Q: A tryptophan sits among the helices of this site, on a tetratricopeptide repeat protein from Variovorax.

The target sequence is: MHDGLEPEGGPELRSDAISLEAAIAMTGISKRTLWRRVSDGTIAKHKEDARGRAMLAFAQIVGLIKLELSDEDLHMIVKADSGDANAQADVGGMFFVAGRFDAAVYWFDLAAAQGSADAMQWLGNCHASGLGVPKDDSLAIMWIAKAASLGHPVACQQIQGMRAGCSEP

The starting minibinder is: MSFEELIEQFFFVSESLFRLIRGSGDLEELLDRYSEYEEEIEEFLEDEIETTNDPETRRFFRRVLIQFKGVYRLLVHALEERKKRRR

Here is the predicted structure of the unmutated complex.
């Protein structure tokens, strides 16, 4: 067996891997508790990814997320964890709709750091409402303005609404 | 209901909601408008997602559906926050 270099693309990958940080965010289970379950064998640890991240067997994390997730949803989560900004924004939205706001913000932060205007617009709404983050109108406006500067159509409307309200009173 | 009309309603609600959760506007009026169209819009989007053959179009409609449902979450939250402040 090659150390860390498995030339396999076969069926053993039906146990996709997920990073420890994504697992924490999506399950709400602490790092300590997840690591304890790795140590006692209830969660399988995979080889670190190319970025050196601790990776866990996704199949054993899925049930801990406690959401009904389609196969398409599961593939999108794996794609998001691999770094795809559009998938990160979409997965964040999925968690937001499910009422899992901490998980949603985790994904939105990653996508926004890669320039996703969709994620910036979501973060603006999160900071304005205090869902997943403390309520902070200044940060909300900052995120909406960044999304609008990138041409996000909803954020552009939100900025226009703020300017109209600002000039009224 | 056309796709453009759906998008225009989404933009209107999203913009209005952002101002409302920051403390101005009429939350009950916006919730009534959302409720008037909610079932029809979601049914339309779900049908398009299920029937389209183009993966890119399906992903786009799924994103719009998620955004629309997210607006509902924000409306409910804004209502609960107003109840707390009024006691």
């Amino acid at each position: 067996m090659h150390d860390g270099l498995e030339p396999e693309g076969g069926p053993e990958l039906r146990s996709d891997a997920i990073s420890l940080e994504a697992a924490i965010a999506m399950t709400g289970i602490s790092k300590r508790t997840l690591w304890r379950r790795v140590s006692d064998g209830t969660i399988a640890k995979h080889k670190e990814d190319a970025r050196g991240r601790a990776m866990l067997a996704f199949a054993q994390i899925v049930g801990l997320i406690k959401l009904e997730l389609s196969d398409e949803d599961l593939h999108m989560i794996v794609k998001a964890d691999s770094g795809d900004a559009n998938a990160q924004a979409d997965v964040g939205g999925m968690f937001f709709v499910a009422g899992r706001f901490d998980a949603a913000v985790y994904w939105f932060d990653l996508a926004a750091a890669q320039g996703s205007a969709d994620a910036m617009q979501w973060l603006g709404n999160c900071h304005a409402s205090g869902l997943g983050v403390p309520k902070d109108d200044s940060l909300a406006i900052m995120w909406i303005a960044k999304a609008a500067s990138l041409g996000h159509p909803v954020a552009c409307q939100q900025i226009q609404g703020m300017r109209a309200g600002c000039s009224e009173p | 209901m056309s796709f453009e009309e759906l998008i225009e309603q989404f933009f209107f609600v999203s913009e209005s909601l952002f101002r409302l959760i920051r403390g101005s506007g009429d939350l009950e009026e916006l919730l009534d408008r959302y409720s008037e169209y909610e079932e029809e819009i979601e049914e339309f989007l779900e049908d398009e997602i299920e029937t389209t053959n183009d993966p890119e179009t399906r992903r786009f409609f799924r994103r719009v559906l998620i955004q629309f449902k997210g607006v509902y979450r924000l409306l409910v939250h804004a209502l609960e926050e107003r109840k707390k402040r009024r006691r």

How does the binder meet it?

A: All structures and binding effects here are inferred by computation, not observed. The binder's third helix lies across that tryptophan, target W122, and nearby F96 and V97. Its first helix covers the target's stretch from P153 to M162.

Q: The first step is E15A. Binder E15, in the first helix, rests against target Q157, Q158 and G161. Does the variant lose affinity?

A: No, predicted affinity is preserved. Alanine keeps only the Q157 contact, so the glutamate seems to add little. The edit is not kept.

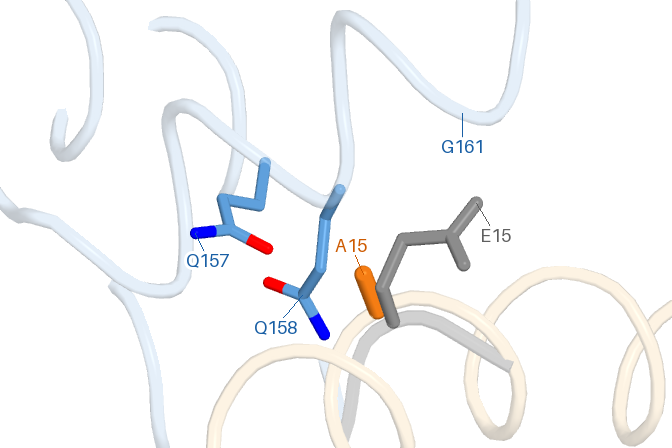
E15A near target Q157, Q158 and G161, with the old side chain gray, the new one orange and target residues blue. Each close-up shows one of several predicted models, with close polar atoms joined by dashes; the description keeps to bonds found in a majority of the models.

Q: Binder Q67, in the third helix, leans on target W122. Assess whether Q67L damages binding.

A: It doesn't; modelled binding is stable. Leucine reaches target W122 and V154, but binder I66 loses touch with W122, perhaps offsetting the gain. Q67 stays.

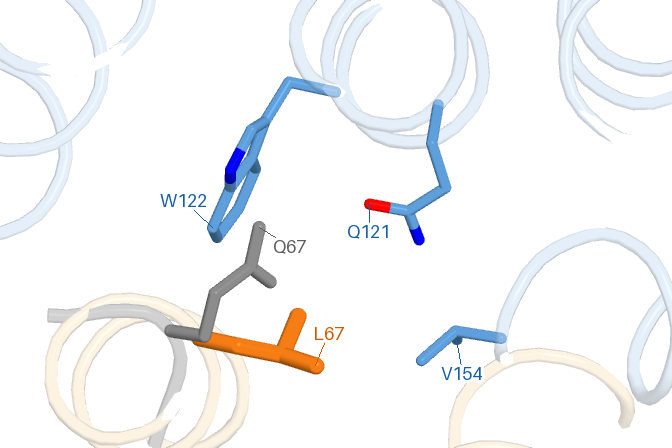
Q67L with target Q121, W122 and V154.

Q: Next come F11H, E15L, R62F and L74A. Binder F11 touches target P153, V154 and Q157, and E15 also meets Q157. Binder R62 forms a salt bridge with target E72, while L74 lies on target F96 and N125. Does this variant at least match the best design so far?

A: No, it is predicted to fall far short, and no reliable bound arrangement emerges. Losing a charge pair and hydrophobic bulk together could explain that, but no single edit can be blamed.

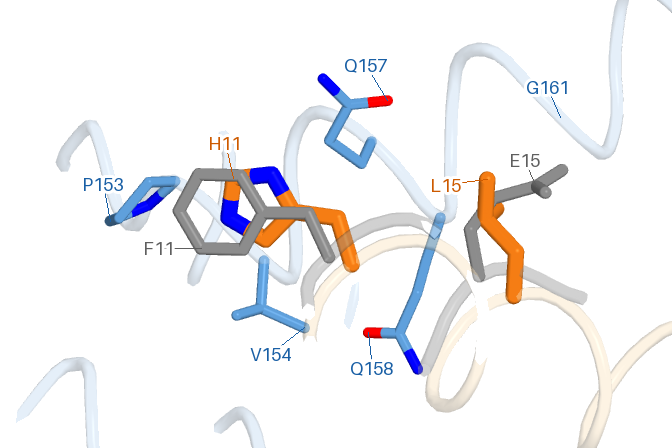
F11H and E15L with target P153, V154, Q157, Q158 and G161.

Q: Do E15W, I66S, L74Q and R85E give better affinity? Binder E15 and L74 sit as before, I66 contacts target G93 and W122, and R85 has no lasting partner.

A: No, predicted affinity is much poorer, and the binder's placement is again uncertain. Polar replacements at 66 and 74 may suit the target's nonpolar surface badly, though the other edits could contribute.

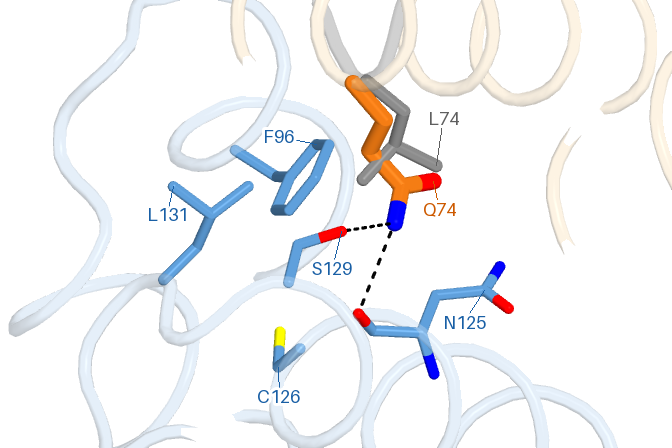
L74Q with target F96, N125, C126, S129 and L131.

Q: What's the verdict on I66Y with R73I? Binder I66 lies by target G93 and W122. Binder R73 rests on target F96 and F101 and hydrogen-bonds to the V97 backbone.

A: Favorable: stronger predicted binding. Y66 spreads over target G93, M94 and V97, while I73 nestles against F96, V97 and F101. Glycine leaves room for a ring, and isoleucine suits a greasy patch, so better hydrophobic packing is the likely reason. The pair shares the credit and is carried forward in the best design so far.

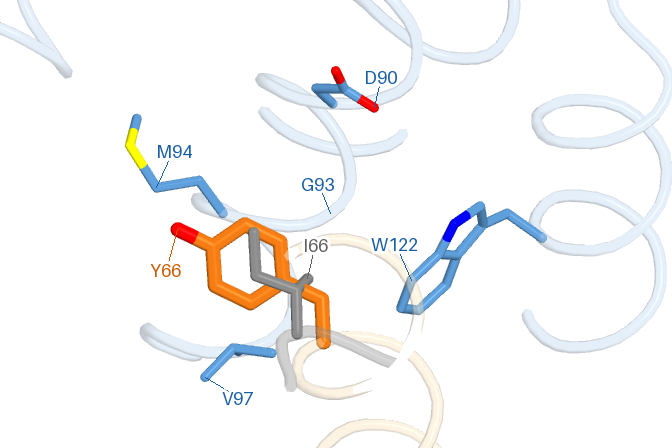
I66Y with target D90, G93, M94, V97 and W122.

Q: Binder S2, in the opening loop, makes no regular contact with the target. Is the binder improved by S2N?

A: It appears not; predicted binding barely changes. Asparagine also stays clear of the target, and S2 remains.

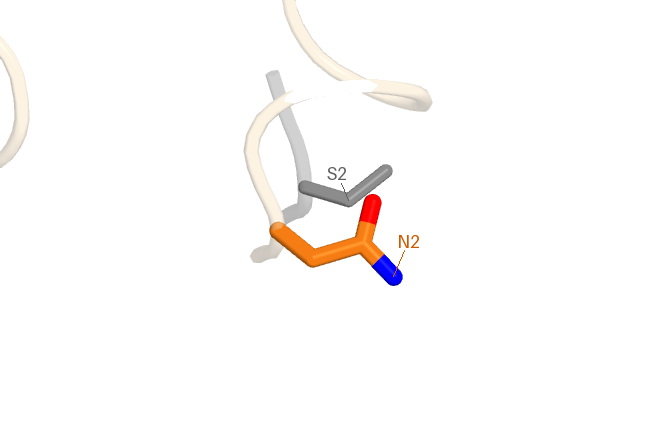
S2N, with no target residue near enough to draw.

Q: Binder Q67 now hydrogen-bonds to target Q121 besides touching W122. Does the Q67H variant lose affinity?

A: No, computed affinity holds. Histidine only grazes those residues, which suggests glutamine's contacts are dispensable here. The edit is set aside.

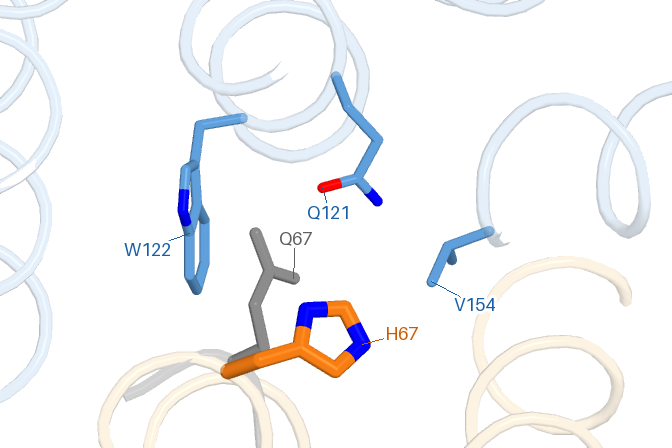
Q67H with target Q121, W122 and V154.

Q: Assess whether F18Q with R62Q damages binding. Binder F18 sits against target I144, Q158 and M162, and R62 pairs with target E72.

A: It does; predicted binding suffers. Q18 meets target Q158 and G161, hydrogen-bonding to the G161 backbone, while Q62 finds no partner. The lost salt bridge or the lost aromatic packing could be responsible, and this step cannot separate them.

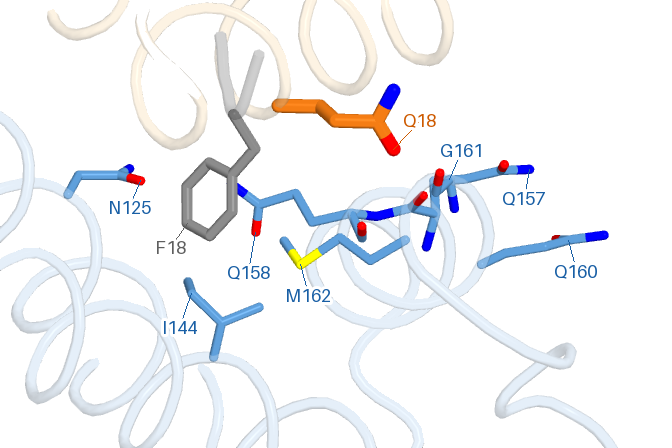
F18Q with target I144, Q157, Q158, G161 and M162.

Q: Binder E15 contacts target Q157 and G161, and L74 contacts target F96 and N125. Does E15F with L74Y equal the best design so far?

A: No, the prediction falls short. F15 keeps only Q157, and Y74 gives up leucine's partners for target S129. Tyrosine may be too bulky for that spot, though its effect is mixed with that of F15.

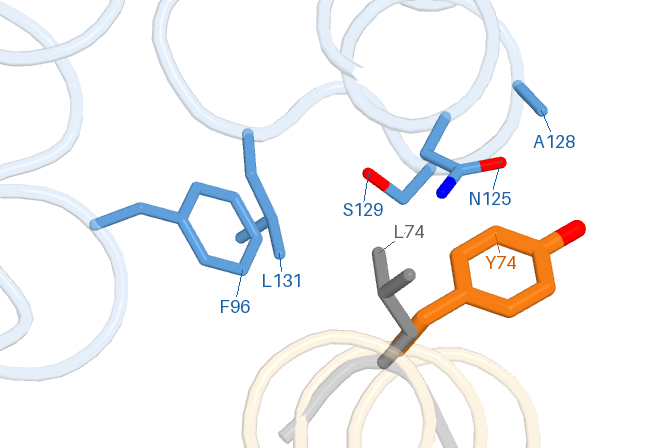
L74Y with target F96, N125, A128, S129 and L131.

Q: Do F10V, S14L, R19K and I21F, all in the first helix, give better affinity? Binder F10 rests on target V154, S14 brushes V154 and Q158, R19 is free, and I21 touches target A128.

A: No, modelled affinity is poorer. V10 loses contact, L14 takes up V154, and K19 skims target G161. F21 meets target A128 and S129, with a backbone hydrogen bond to K135. These additions may not compensate for removing the ring at 10.

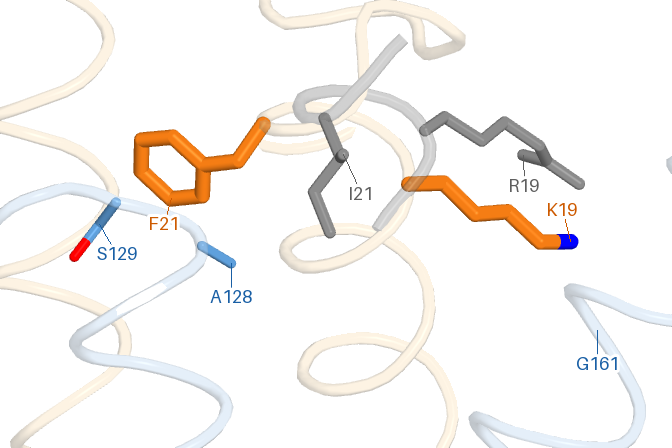
I21F and R19K with target A128, S129 and G161, the old binder overlaid on the new pose.

Q: Binder K69 lies against target V97. What's the verdict on K69E?

A: Indifferent: no real predicted change. Glutamate touches V97 too, so the side chain's carbon stem probably matters more than its charge. K69 stays.

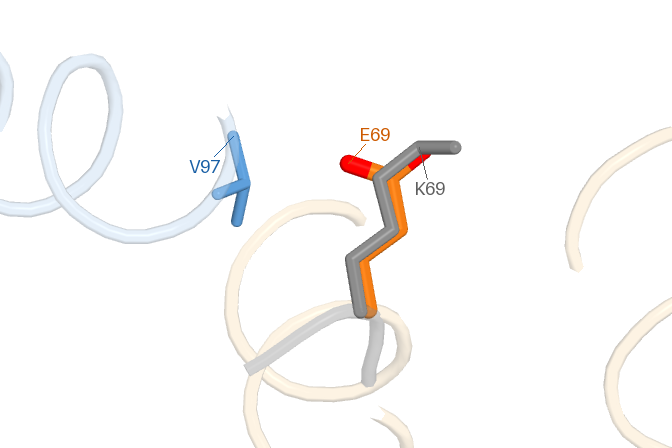
K69E beside target V97.

Q: Is the binder improved by E15K, replacing the glutamate beside target Q157 and G161?

A: It appears so, in the predictions. Lysine lies along target Q157 and Q160, and binder R59 gains a salt bridge with target D118. That bridge also appears with Q67L without a benefit, so the contacts don't fully explain the gain. A positive charge may suit this acidic target. K15 joins the best design so far.

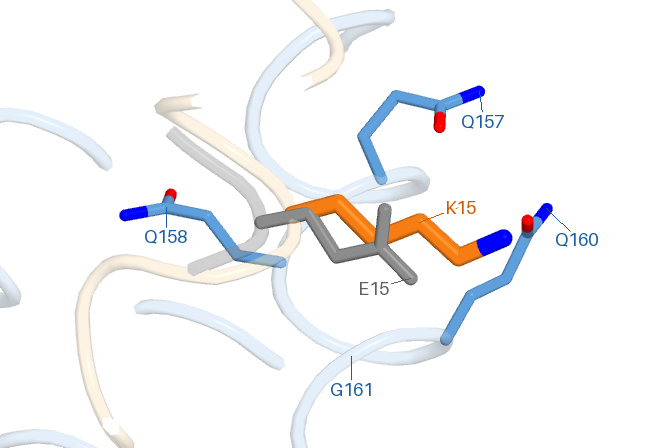
E15K with target Q157, Q158, Q160 and G161.

Q: Now take R22Y, Q67F, I73W and H77F. Binder R22 pairs with target D137, Q67 bonds to target Q121, and I73 sits on target F96, V97 and F101. Binder H77 touches target S129 and L131 and hydrogen-bonds to the S129 backbone. Is affinity lost?

A: Yes, a great deal of predicted affinity is lost. Y22 contacts target D137, I141 and M162, and F67 reaches V154. W73 keeps isoleucine's partners and adds hydrogen bonds to the target backbone, while F77 retains only S129 packing. Despite the added bulk, the old polar links at 22, 67 and 77 vanish, which may account for the drop.

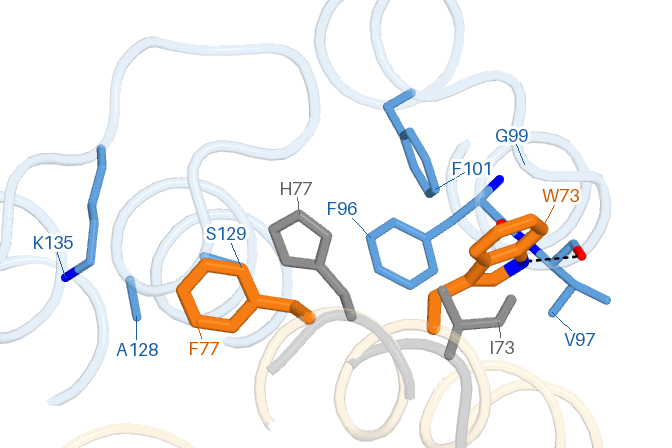
I73W and H77F with target F96, V97, G99, F101 and S129.

Q: Assess whether Q9L, F11V, F18Q and R19E damage binding. Binder Q9 and R19 have no stable partners. F11 covers target P153, V154 and Q157, and F18 covers target A128, A140, I144 and M162.

A: They don't; predicted binding improves, and all are kept in the best design so far. L9, V11 and E19 stay off the target. Q18 hydrogen-bonds to the target's Q157 backbone and touches G161. Binder F10 gains P153 and Q157, and S14 gains Q157, while K15 loses its contacts. The first helix seems to settle differently, with F10 taking over from F11. No edit earns the credit alone, but F18Q evidently can be tolerated, which casts suspicion on R62Q in the earlier pair.

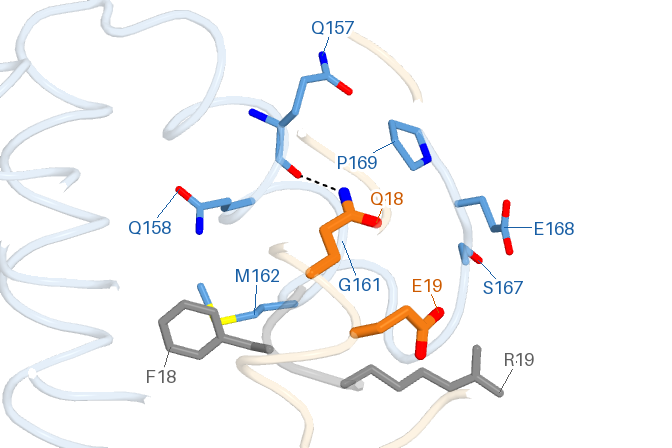
F18Q and R19E with target Q157, Q158, G161 and M162.

Q: Binder F10 now lies on target P153, V154 and Q157, and Q67 bonds to target Q121. Does F10L with Q67K measure up to the best design so far?

A: No, it is predicted to fall far below it. L10 loses its hold, and binder Q18 leaves Q157. K67 meets target Q121 and W122 and forms a salt bridge with D118, while binder R59 loses its own bridge to D118. Both the missing ring and competition for that aspartate are plausible causes.

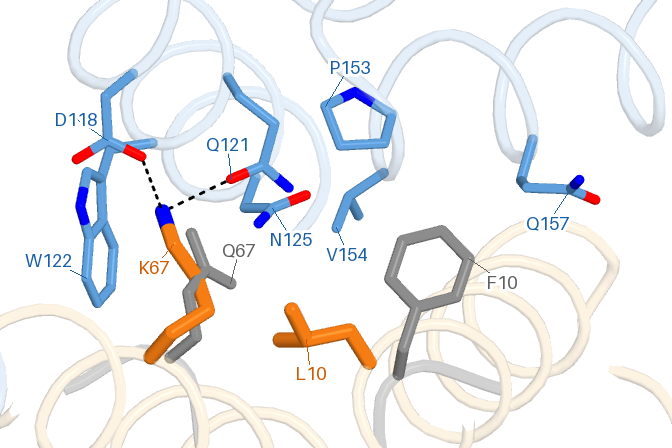
Q67K and F10L with target D118, Q121, W122, P153, V154 and Q157.

Q: Do L17I, Q18N, R22Y and I73M give better affinity? Binder L17 touches target Q158, Q18 holds the Q157 backbone, R22 just reaches target G165, and I73 covers target F96, V97 and F101.

A: No, computed affinity is far poorer. I17 keeps Q158, N18 keeps the backbone bond, and Y22 bonds to the target backbone at G161 and M162. However, M73 misses F96, and binder F10 slips off Q157. Looser packing in both helices may outweigh the new hydrogen bonds.

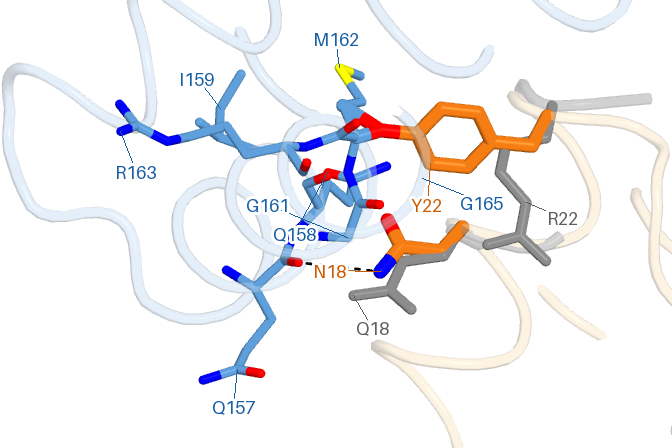
R22Y and Q18N with target Q157, Q158, G161 and M162.

Q: What's the verdict on Q67K with L75F? Binder Q67 bonds to target Q121, and L75 has no consistent target contact.

A: Unfavorable: much weaker predicted binding. K67 again engages target D118, Q121 and W122, and F75 stays off the target. Salt bridges appear elsewhere, but binder F10 and Q18 lose packing against Q157. Lysine at 67 may pull the interface out of register, although it is never tested alone and F75 could disturb the binder's fold.

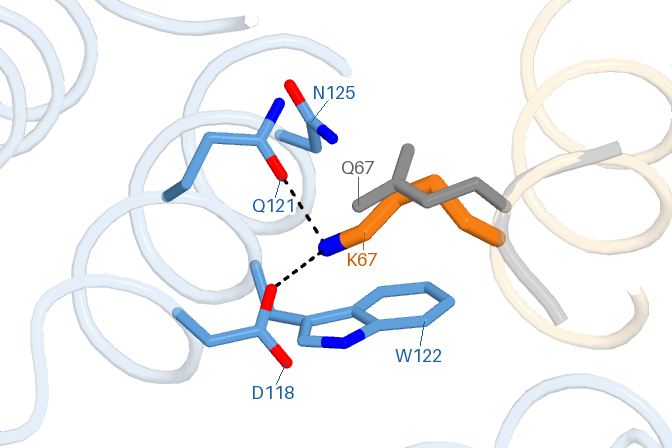
Q67K with target D118, Q121, W122 and N125.

Q: Which design comes out best overall?

A: The one carrying Q9L, F11V, E15K, F18Q, R19E, I66Y and R73I. It is predicted to bind far better than the start, with a confidently modelled interface.

Its sequence is: MSFEELIELFVFVSKSLQELIRGSGDLEELLDRYSEYEEEIEEFLEDEIETTNDPETRRFFRRVLYQFKGVYILLVHALEERKKRRR

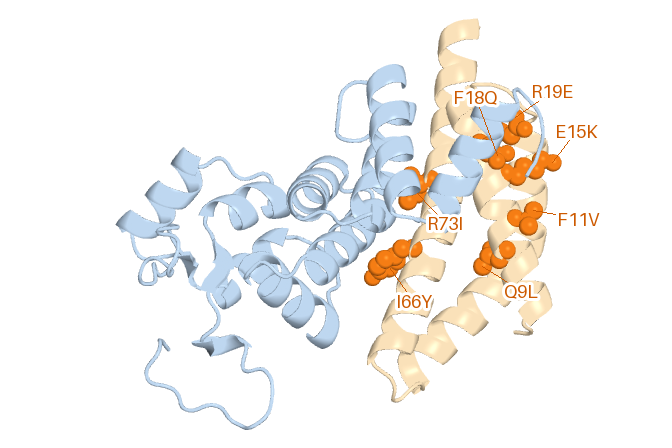
The final complex, with the target pale blue, the binder pale orange and side chains that differ from the start as orange spheres.

Q: What does this target want from a binder?

A: The predictions favor a hydrophobic center on the third helix: an aromatic at 66 over target G93, M94, V97 and W122, isoleucine at 73 against F96, V97 and F101, and leucine at 74 by F96 and N125. Around it, binder arginines 59, 62 and 63 pair with target D90, E72 and D118, and binder H77 bonds to the target's S129 backbone.

On the first helix, they favor phenylalanine at 10 against target P153, V154 and Q157, with glutamine at 18 reaching the Q157 backbone and L17 and I21 packing nearby. Lysine at 15 helps, though its contacts do not persist. Position 69 accepts either charge, and 67 tolerates glutamine, leucine or histidine.

They argue against shrinking F10, replacing R62 or L74, or placing lysine at 67 or tyrosine at 22, although each warning comes from combined edits. Extra rings and salt bridges bring no assured predicted gain when existing contacts give way.